The target is the RNA 2',3'-cyclic phosphodiesterase of Bacillus.

Target sequence: MSHHYFFAVPLPPRTKKVIKEKCDQLSNILPFHKWVHIEDYHITLAFLGGIELAKVEQAILEMSSPLQKLTPFSLSLHSFGTFGKPSQPRIFWVGIEKNQFLHQTRSIVFESCEKVGFQLETRPFSPHITVARKWRGTENFDSHLLKEAELSDNFIVDRVVLYQTHLDRIPKYEVIETITFNK

Starting minibinder sequence: SKNFDFDDPADVQAFAQYIRNYIYEDGRPPSDDDRMYLSILADAVRTGDKRILEAIKEEFGVD

This is the structural model for those sequences.
């Protein structure tokens, strides 16, 4: 049985609460099928797929020193967005303002995983926090509804986490390892 | 609504194809989140894990 792992930036409890409260308000007017559990909010850096933990541990060894040399930095939440068909989105997410240090963090994780033999997604990094999936509205999704859905908050990024996915649990992401920035 | 019987191998395959078709419906490559579901789906199909198939069905709103 393979286990499914990914590296991510975790969110502080206050930030999760800010997102959850806005999502609760939006769920009254945006009929998405599934709203993500508050404890499962995160920013994905690299998905490793179904793999043995021993290979993942090689990636952790590779990235630990470069990540530990990073200085904690601030991220700001940005506006909501969607993936999928614009009229019937598959994914609803909170965006992240452009941040060179987040991209540096992702590059360290991505390159470390590739160095130990993972084949990762090659598209440009598009940081986001998934909050809902599958539009179920009888009317098409209208992005003008998002003009009143402003979200403003920032938080400190000081670690990378390895998550394991458990689809039969709520919340579904388990922290396996944490690599803390020390500089 | 779709009604898949996961005791029926043909329905398991049809369900897996339905999920793949939905993820790829806009012609774009899957996101990391989508790739996680595709990977777990492939494992559940191979092992016959009905609990995981049902969890995916619920996540994607297949009724």
């Amino acid at each position: 049985m393979s286990h499914h792992y990914f590296f991510a930036v975790p969110l502080p409890p206050r930030t999760k609460k800010v997102i959850k409260e806005k999502c609760d308000q939006l769920s009254n007017i945006l009929p998405f099928h599934k709203w993500v559990h508050i404890e499962d909010y995160h920013i994905t850096l690299a998905f490793l797929g179904g793999i043995e933990l021993a290979k993942v541990e090689q990636a952790i060894l590779e990235m630990s020193s470069p990540l530990q040399k990073l200085t904690p930095f601030s991220l700001s939440l940005h506006s909501f967005g969607t993936f999928g068909k614009p009229s019937q989105p598959r994914i609803f997410w909170v965006g992240i303002e452009k941040n060179q240090f987040l991209h540096q963090t992702r590059s360290i994780v991505f390159e470390s995983c590739e160095k130990v033999g993972f084949q990762l997604e090659t598209r440009p990094f598009s940081p986001h926090i998934t909050v809902a999936r599958k539009w179920r509205g009888t009317e098409n999704f209208d992005s003008h509804l998002l003009k009143e859905a402003e979200l403003s908050d920032n938080f400190i990024v000081d670690r990378v986490v390895l998550y394991q996915t458990h689809l039969d649990r709520i919340p579904k992401y388990e922290v396996i390892e944490t690599i803390t920035f020390n500089k | 609504s779709k009604n898949f019987d996961f005791d029926d191998p043909a329905d398991v395959q049809a369900f897996a194809q339905y999920i793949r078709n939905y993820i790829y419906e806009d012609g774009r490559p899957p996101s990391d989140d989508d790739r996680m579901y595709l990977s777990i789906l492939a494992d559940a199909v191979r092992t016959g894990d009905k609990r995981i198939l049902e969890a995916i069905k619920e996540e994607f709103g297949v009724d």

All structures and binding effects here are computed predictions, so experiments might show something different.

Step 1 applies p.Asp33Ala + p.Asp63Ser to the starting binder, the initial template. These aspartates form salt bridges with target Arg133 and Arg136, respectively. Should the edits be adopted, the target is predicted to be held more weakly, so the template stands. Ala33 only grazes Arg133 and Ser63 finds no lasting partner, suggesting that one or both charges matter.

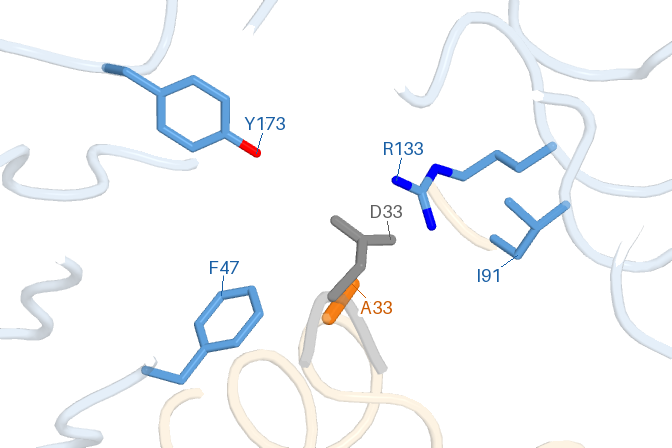
Binder edit p.Asp33Ala, old side chain gray and new orange, with target Ile91, Arg133 and Tyr173 in blue. Each close-up shows one of several predicted models, with close polar atoms joined by dashes; some don't hold up in repeat predictions, and the text doesn't count them.

Step 2 is p.Asp33Asn + p.Gly61Lys. Asp33 pairs with target Arg133, while the loop backbone at Gly61 hydrogen-bonds to target His33 and Arg136. In the prediction, the pair seems to hurt binding badly, and it is dropped. Lys61 keeps the bond to His33, but the links to both arginines disappear. Neutral asparagine cannot form a salt bridge, and lysine may resist a backbone shape open to glycine.

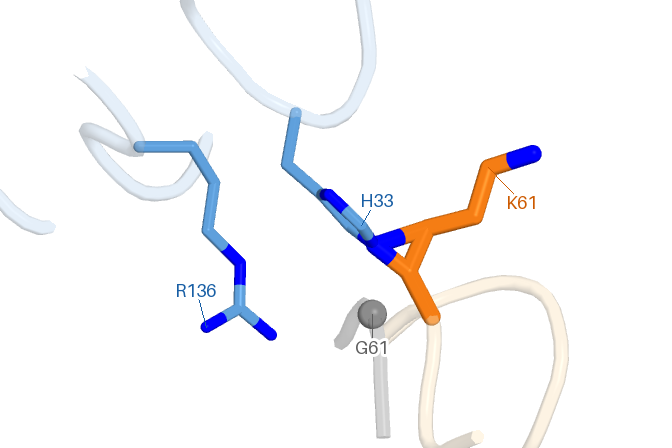
Binder edit p.Gly61Lys beside target His33 and Arg136.

Step 3 is p.Ser39Ala + p.Glu58Asp. Ser39 hydrogen-bonds to target His4 and rests against Phe47; Glu58 engages target His33 through its backbone and Lys34 through its charge. The modelled association is essentially unaltered, and the template stays. Only the bond to His4 goes, so the serine hydroxyl appears dispensable.

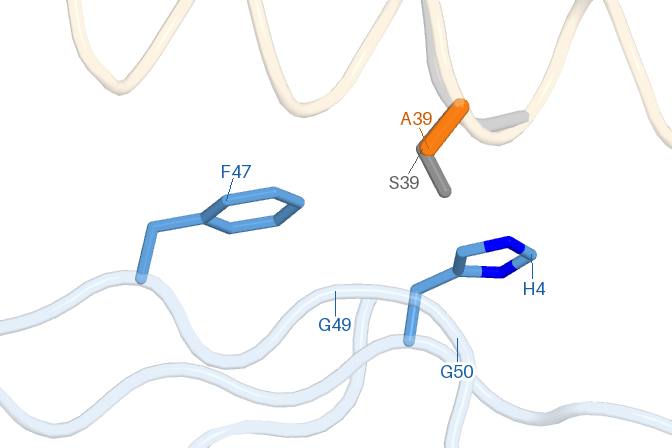
Binder edit p.Ser39Ala near target His4 and Phe47.

Step 4, p.Ser31Gly + p.Glu59Val, replaces a loop serine that brushes target Arg123 and a third-helix glutamate paired with target Lys34 and Lys172. After these edits, the binder is expected to lose affinity, so neither is kept. Gly31 remains marginal, while Val59 makes only glancing contacts. The missing negative charge is the likelier cause.

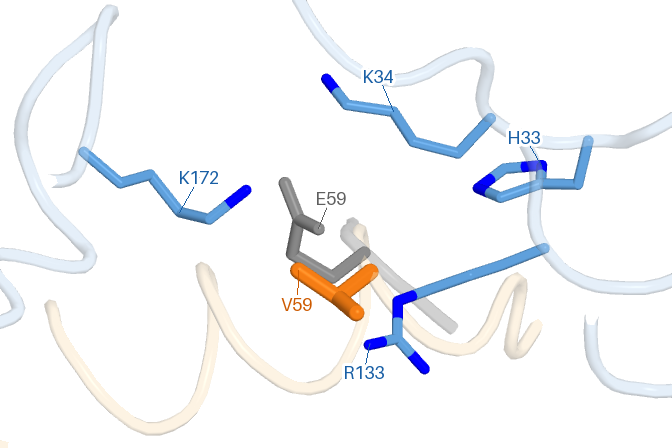
Binder edit p.Glu59Val with target Lys34, Arg133 and Lys172.

Step 5 is p.Met36Leu + p.Asp63Glu. Met36, in the second helix, lies against target Phe47, Thr165 and Tyr173; the terminal Asp63 pairs with target Arg136. Predicted binding moves in neither direction, leaving the template in place. Both replacements keep their partners, probably because they conserve the chemistry, although binder Glu59 lets go of target Lys172.

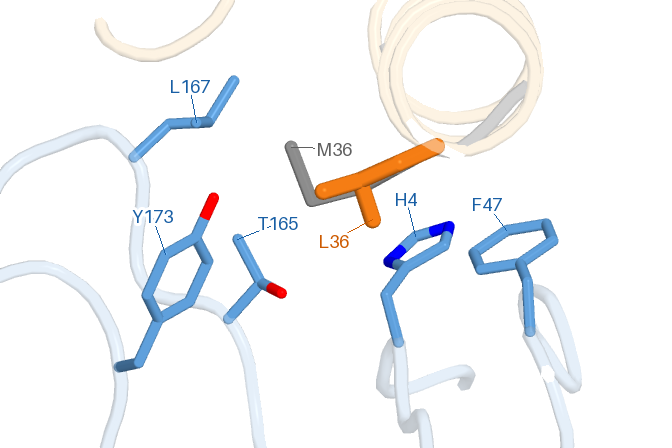
Binder edit p.Met36Leu among target Phe47, Thr165 and Tyr173.

Step 6 makes p.Asp34Glu + p.Ser39Ala in the second helix, where Asp34 pairs with target Arg90 and Ser39 meets target His4 and Phe47. The computed binding outcome is a gain, and this design becomes the template. Glu34 keeps the salt bridge and reaches target Ile91, while binder Asp26 trades a hydrogen bond to target Gly84 for a salt bridge with Arg90. Ala39 again retains only Phe47. Since it belonged to a neutral pair earlier, the longer acid plausibly explains the gain, though it is never tested alone.

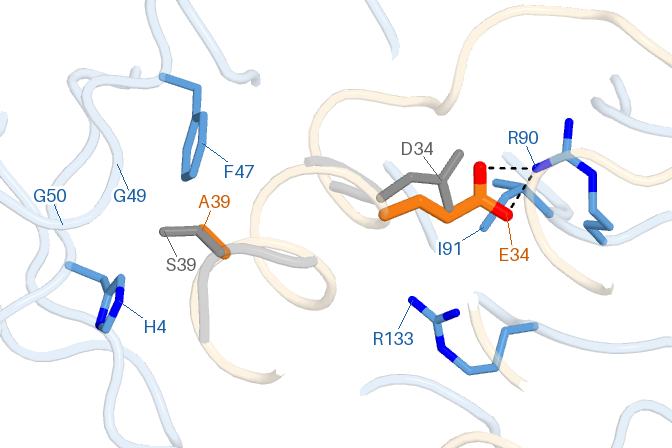
Binder edits p.Asp34Glu + p.Ser39Ala with target His4, Phe47, Arg90 and Ile91.

Step 7 is p.Arg35Asn + p.Ile40Glu. Arg35 touches target Phe47 and Glu121, close to the like charge of Arg123; Ile40 covers target His4, Thr165 and Leu167. With these edits, the target is expected to be held about as tightly, so the template stands. Asn35 retains Phe47, while Glu40 loses Thr165 but hydrogen-bonds to His4. Reduced repulsion and the new bond may offset lost packing.

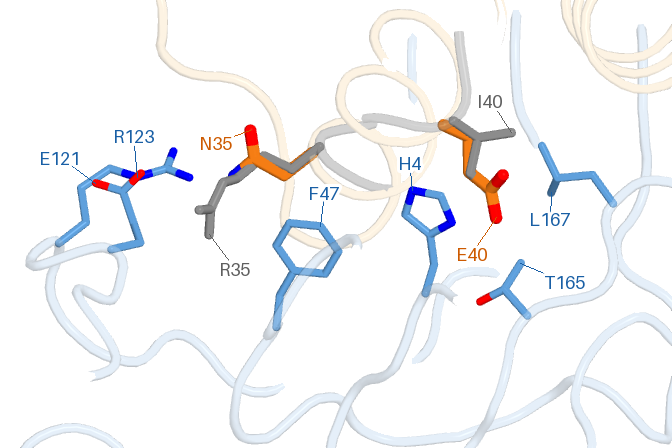
Binder edits p.Arg35Asn + p.Ile40Glu with target His4, Phe47, Glu121 and Leu167.

Step 8 is p.Lys57Ala + p.Glu59Asp. Lys57 has no stable target partner, and Glu59 now engages only target Lys34. The pair seems to help modelled binding and joins the template. Asp59 bridges target Lys34 and Lys172, while Ala57 stays out of contact; farther away, the backbone of binder Pro29 bonds to target Arg90. The shorter acid may fit the lysines better, and shedding a positive charge may suit this basic surface, but the effects cannot be separated.

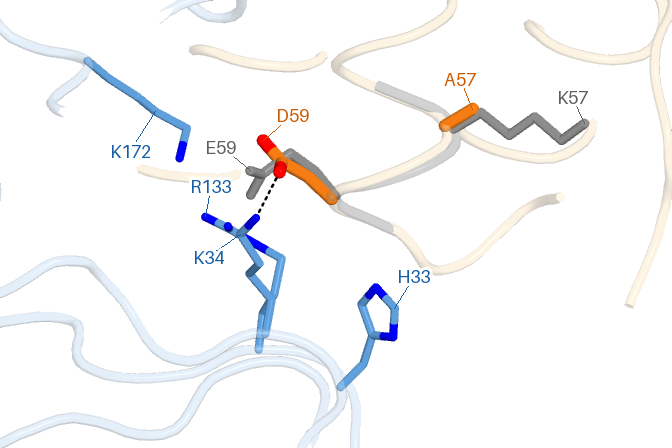
Binder edits p.Lys57Ala + p.Glu59Asp with target Lys34 and Lys172.

Step 9 is p.Asp49Asn + p.Glu58Asp. Loop residue Asp49 makes no persistent contact, and the Glu58 backbone bonds to target His33. Relative to the template, the predicted association is unchanged, and neither edit is retained. Asp58 keeps that bond and adds a salt bridge to target Lys34, perhaps redundant because binder Asp59 already engages it.

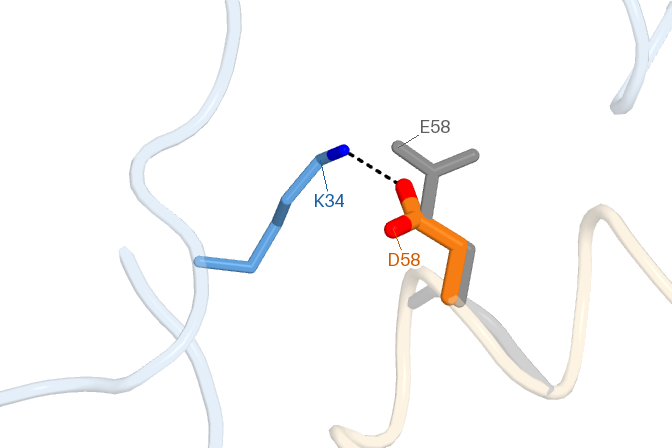
Binder edit p.Glu58Asp beside target Lys34.

Step 10 is p.Ile40Val + p.Ile52Met. Ile40 sits against target His4, Thr165 and Leu167, and Ile52 against target Asp168. Afterwards, computed affinity is on a par with the template, which remains. Val40 loses Thr165, and Met52 reaches Leu167 as binder Ala55 and Ile56 leave it. Packing appears redistributed without net benefit.

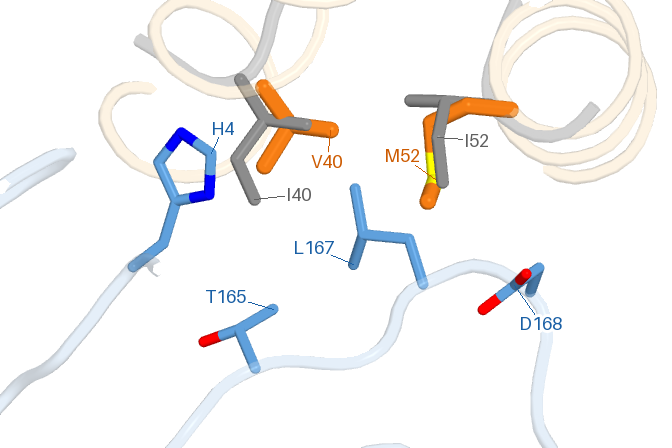
Binder edits p.Ile40Val + p.Ile52Met with target His4, Thr165, Leu167 and Asp168.

Step 11 is p.Arg28Ser + p.Leu41Val. Loop residue Arg28 leans on target Gly84, whereas Leu41 has no regular target contact. Predicted binding trends neither up nor down, and the template is kept. Ser28 hydrogen-bonds to target Arg90 while binder Pro29 loses its own bond there, possibly an even exchange.

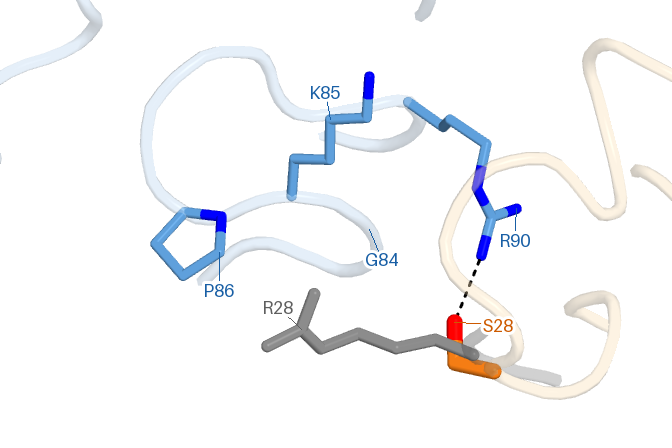
Binder edit p.Arg28Ser near target Gly84, Lys85 and Arg90.

Step 12 is p.Tyr22His + p.Glu58Ser. Tyr22, in the first helix, lies against target Arg90 and Lys134; Glu58 offers its backbone to target His33. Against the template, the computed binding outcome is a loss, and the pair is discarded. Ser58 preserves the backbone bond, but His22 touches only Lys134. The smaller ring's failure to reach Arg90 is a plausible cause.

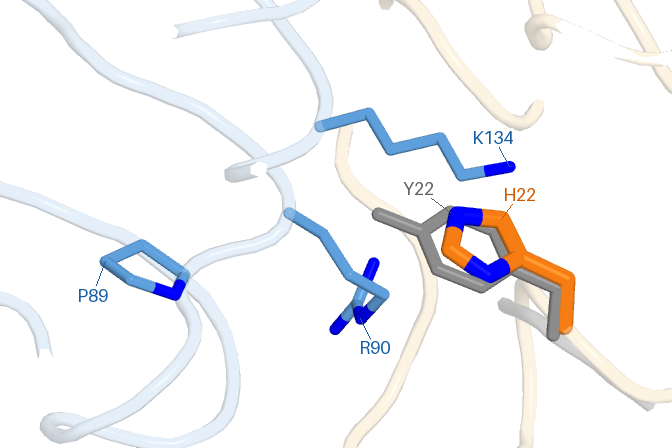
Binder edit p.Tyr22His with target Pro89, Arg90 and Lys134.

Step 13 is p.Pro29Lys + p.Gly61Arg. Pro29 bonds through its backbone to target Arg90 and touches Arg123; Gly61 bonds to target His33 and Arg136. Should these edits be adopted, the predicted hold is far weaker, so the template stays. The bonds to Arg90 and Arg136 vanish. As in step 2, a large loss accompanies a long cation replacing Gly61, which implicates that position without isolating it.

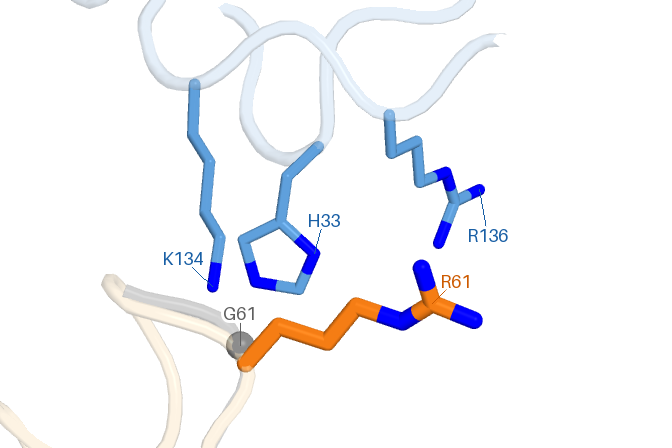
Binder edit p.Gly61Arg with target His33, Lys134 and Arg136.

Step 14 is p.Asp32Arg + p.Asp59Pro. Asp32 rests on target Thr44, and Asp59 pairs with target Lys34 and Lys172. The edits seem to hurt modelled binding and are set aside. Arg32 lands near target Arg106 and Arg123, while Pro59 merely touches Lys34. Repulsion, lost salt bridges and proline's strain on a helix could all contribute.

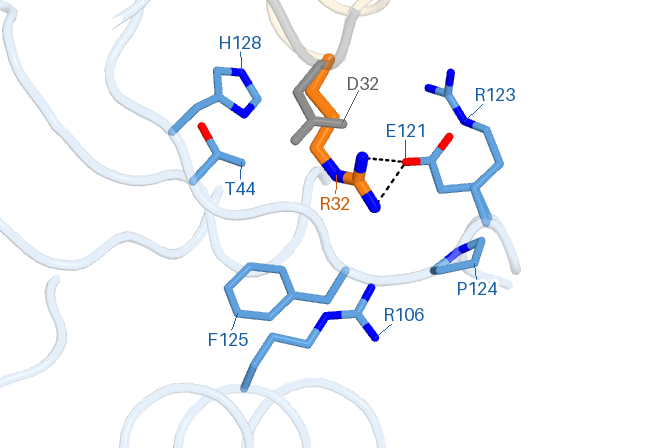
Binder edit p.Asp32Arg near target Thr44, Arg106 and Arg123.

Step 15 is p.Pro30Glu + p.Ile40Leu. The loop backbone at Pro30 bonds to target Arg123, and Ile40 contacts target His4, Thr165 and Leu167. The predicted association is about the same, so the template stands. Leu40 keeps the same partners. Glu30 meets target Phe83 and pairs with Arg90, but the backbone bonds from binder positions 29 and 30 go, perhaps cancelling any benefit.

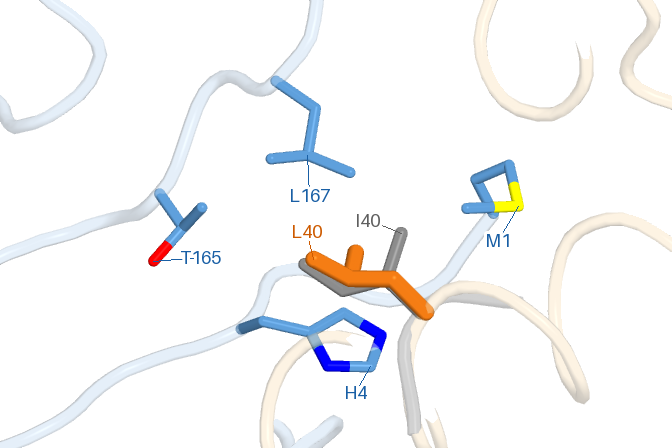
Binder edit p.Ile40Leu with target His4, Thr165 and Leu167.

The best design is the template from step 8, carrying p.Asp34Glu + p.Ser39Ala + p.Lys57Ala + p.Glu59Asp. It is predicted to bind far better than the start, and its interface is modelled with confidence.

Final sequence: SKNFDFDDPADVQAFAQYIRNYIYEDGRPPSDDERMYLAILADAVRTGDKRILEAIAEDFGVD

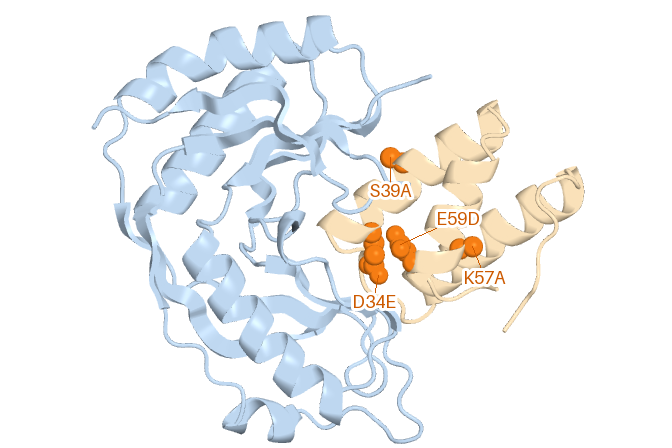
The whole final complex, with the target pale blue, the binder pale orange and side chains that differ from the start as orange spheres.

The predictions favor a binder that presents acids to this target's basic residues: Asp33 to target Arg133, Glu34 to target Arg90 and neighboring Ile91, and Asp59 to target Lys34 and Lys172. They also favor keeping the binder's large aromatic Tyr22 against target Arg90 and Lys134, and its Gly61 for backbone bonds to target His33 and Arg136. Binder position 36 accepts nonpolar methionine or leucine against target Phe47 and Tyr173, position 39 needs no hydroxyl, and position 40 tolerates varied side chains.

Because every edit comes paired, these assignments remain inferences. The changes to avoid in the binder appear to be neutralizing position 33 or 59, shrinking the ring at 22, placing a positive charge at 32 or a lysine at 29 and, above all, replacing Gly61 with a bulky cation.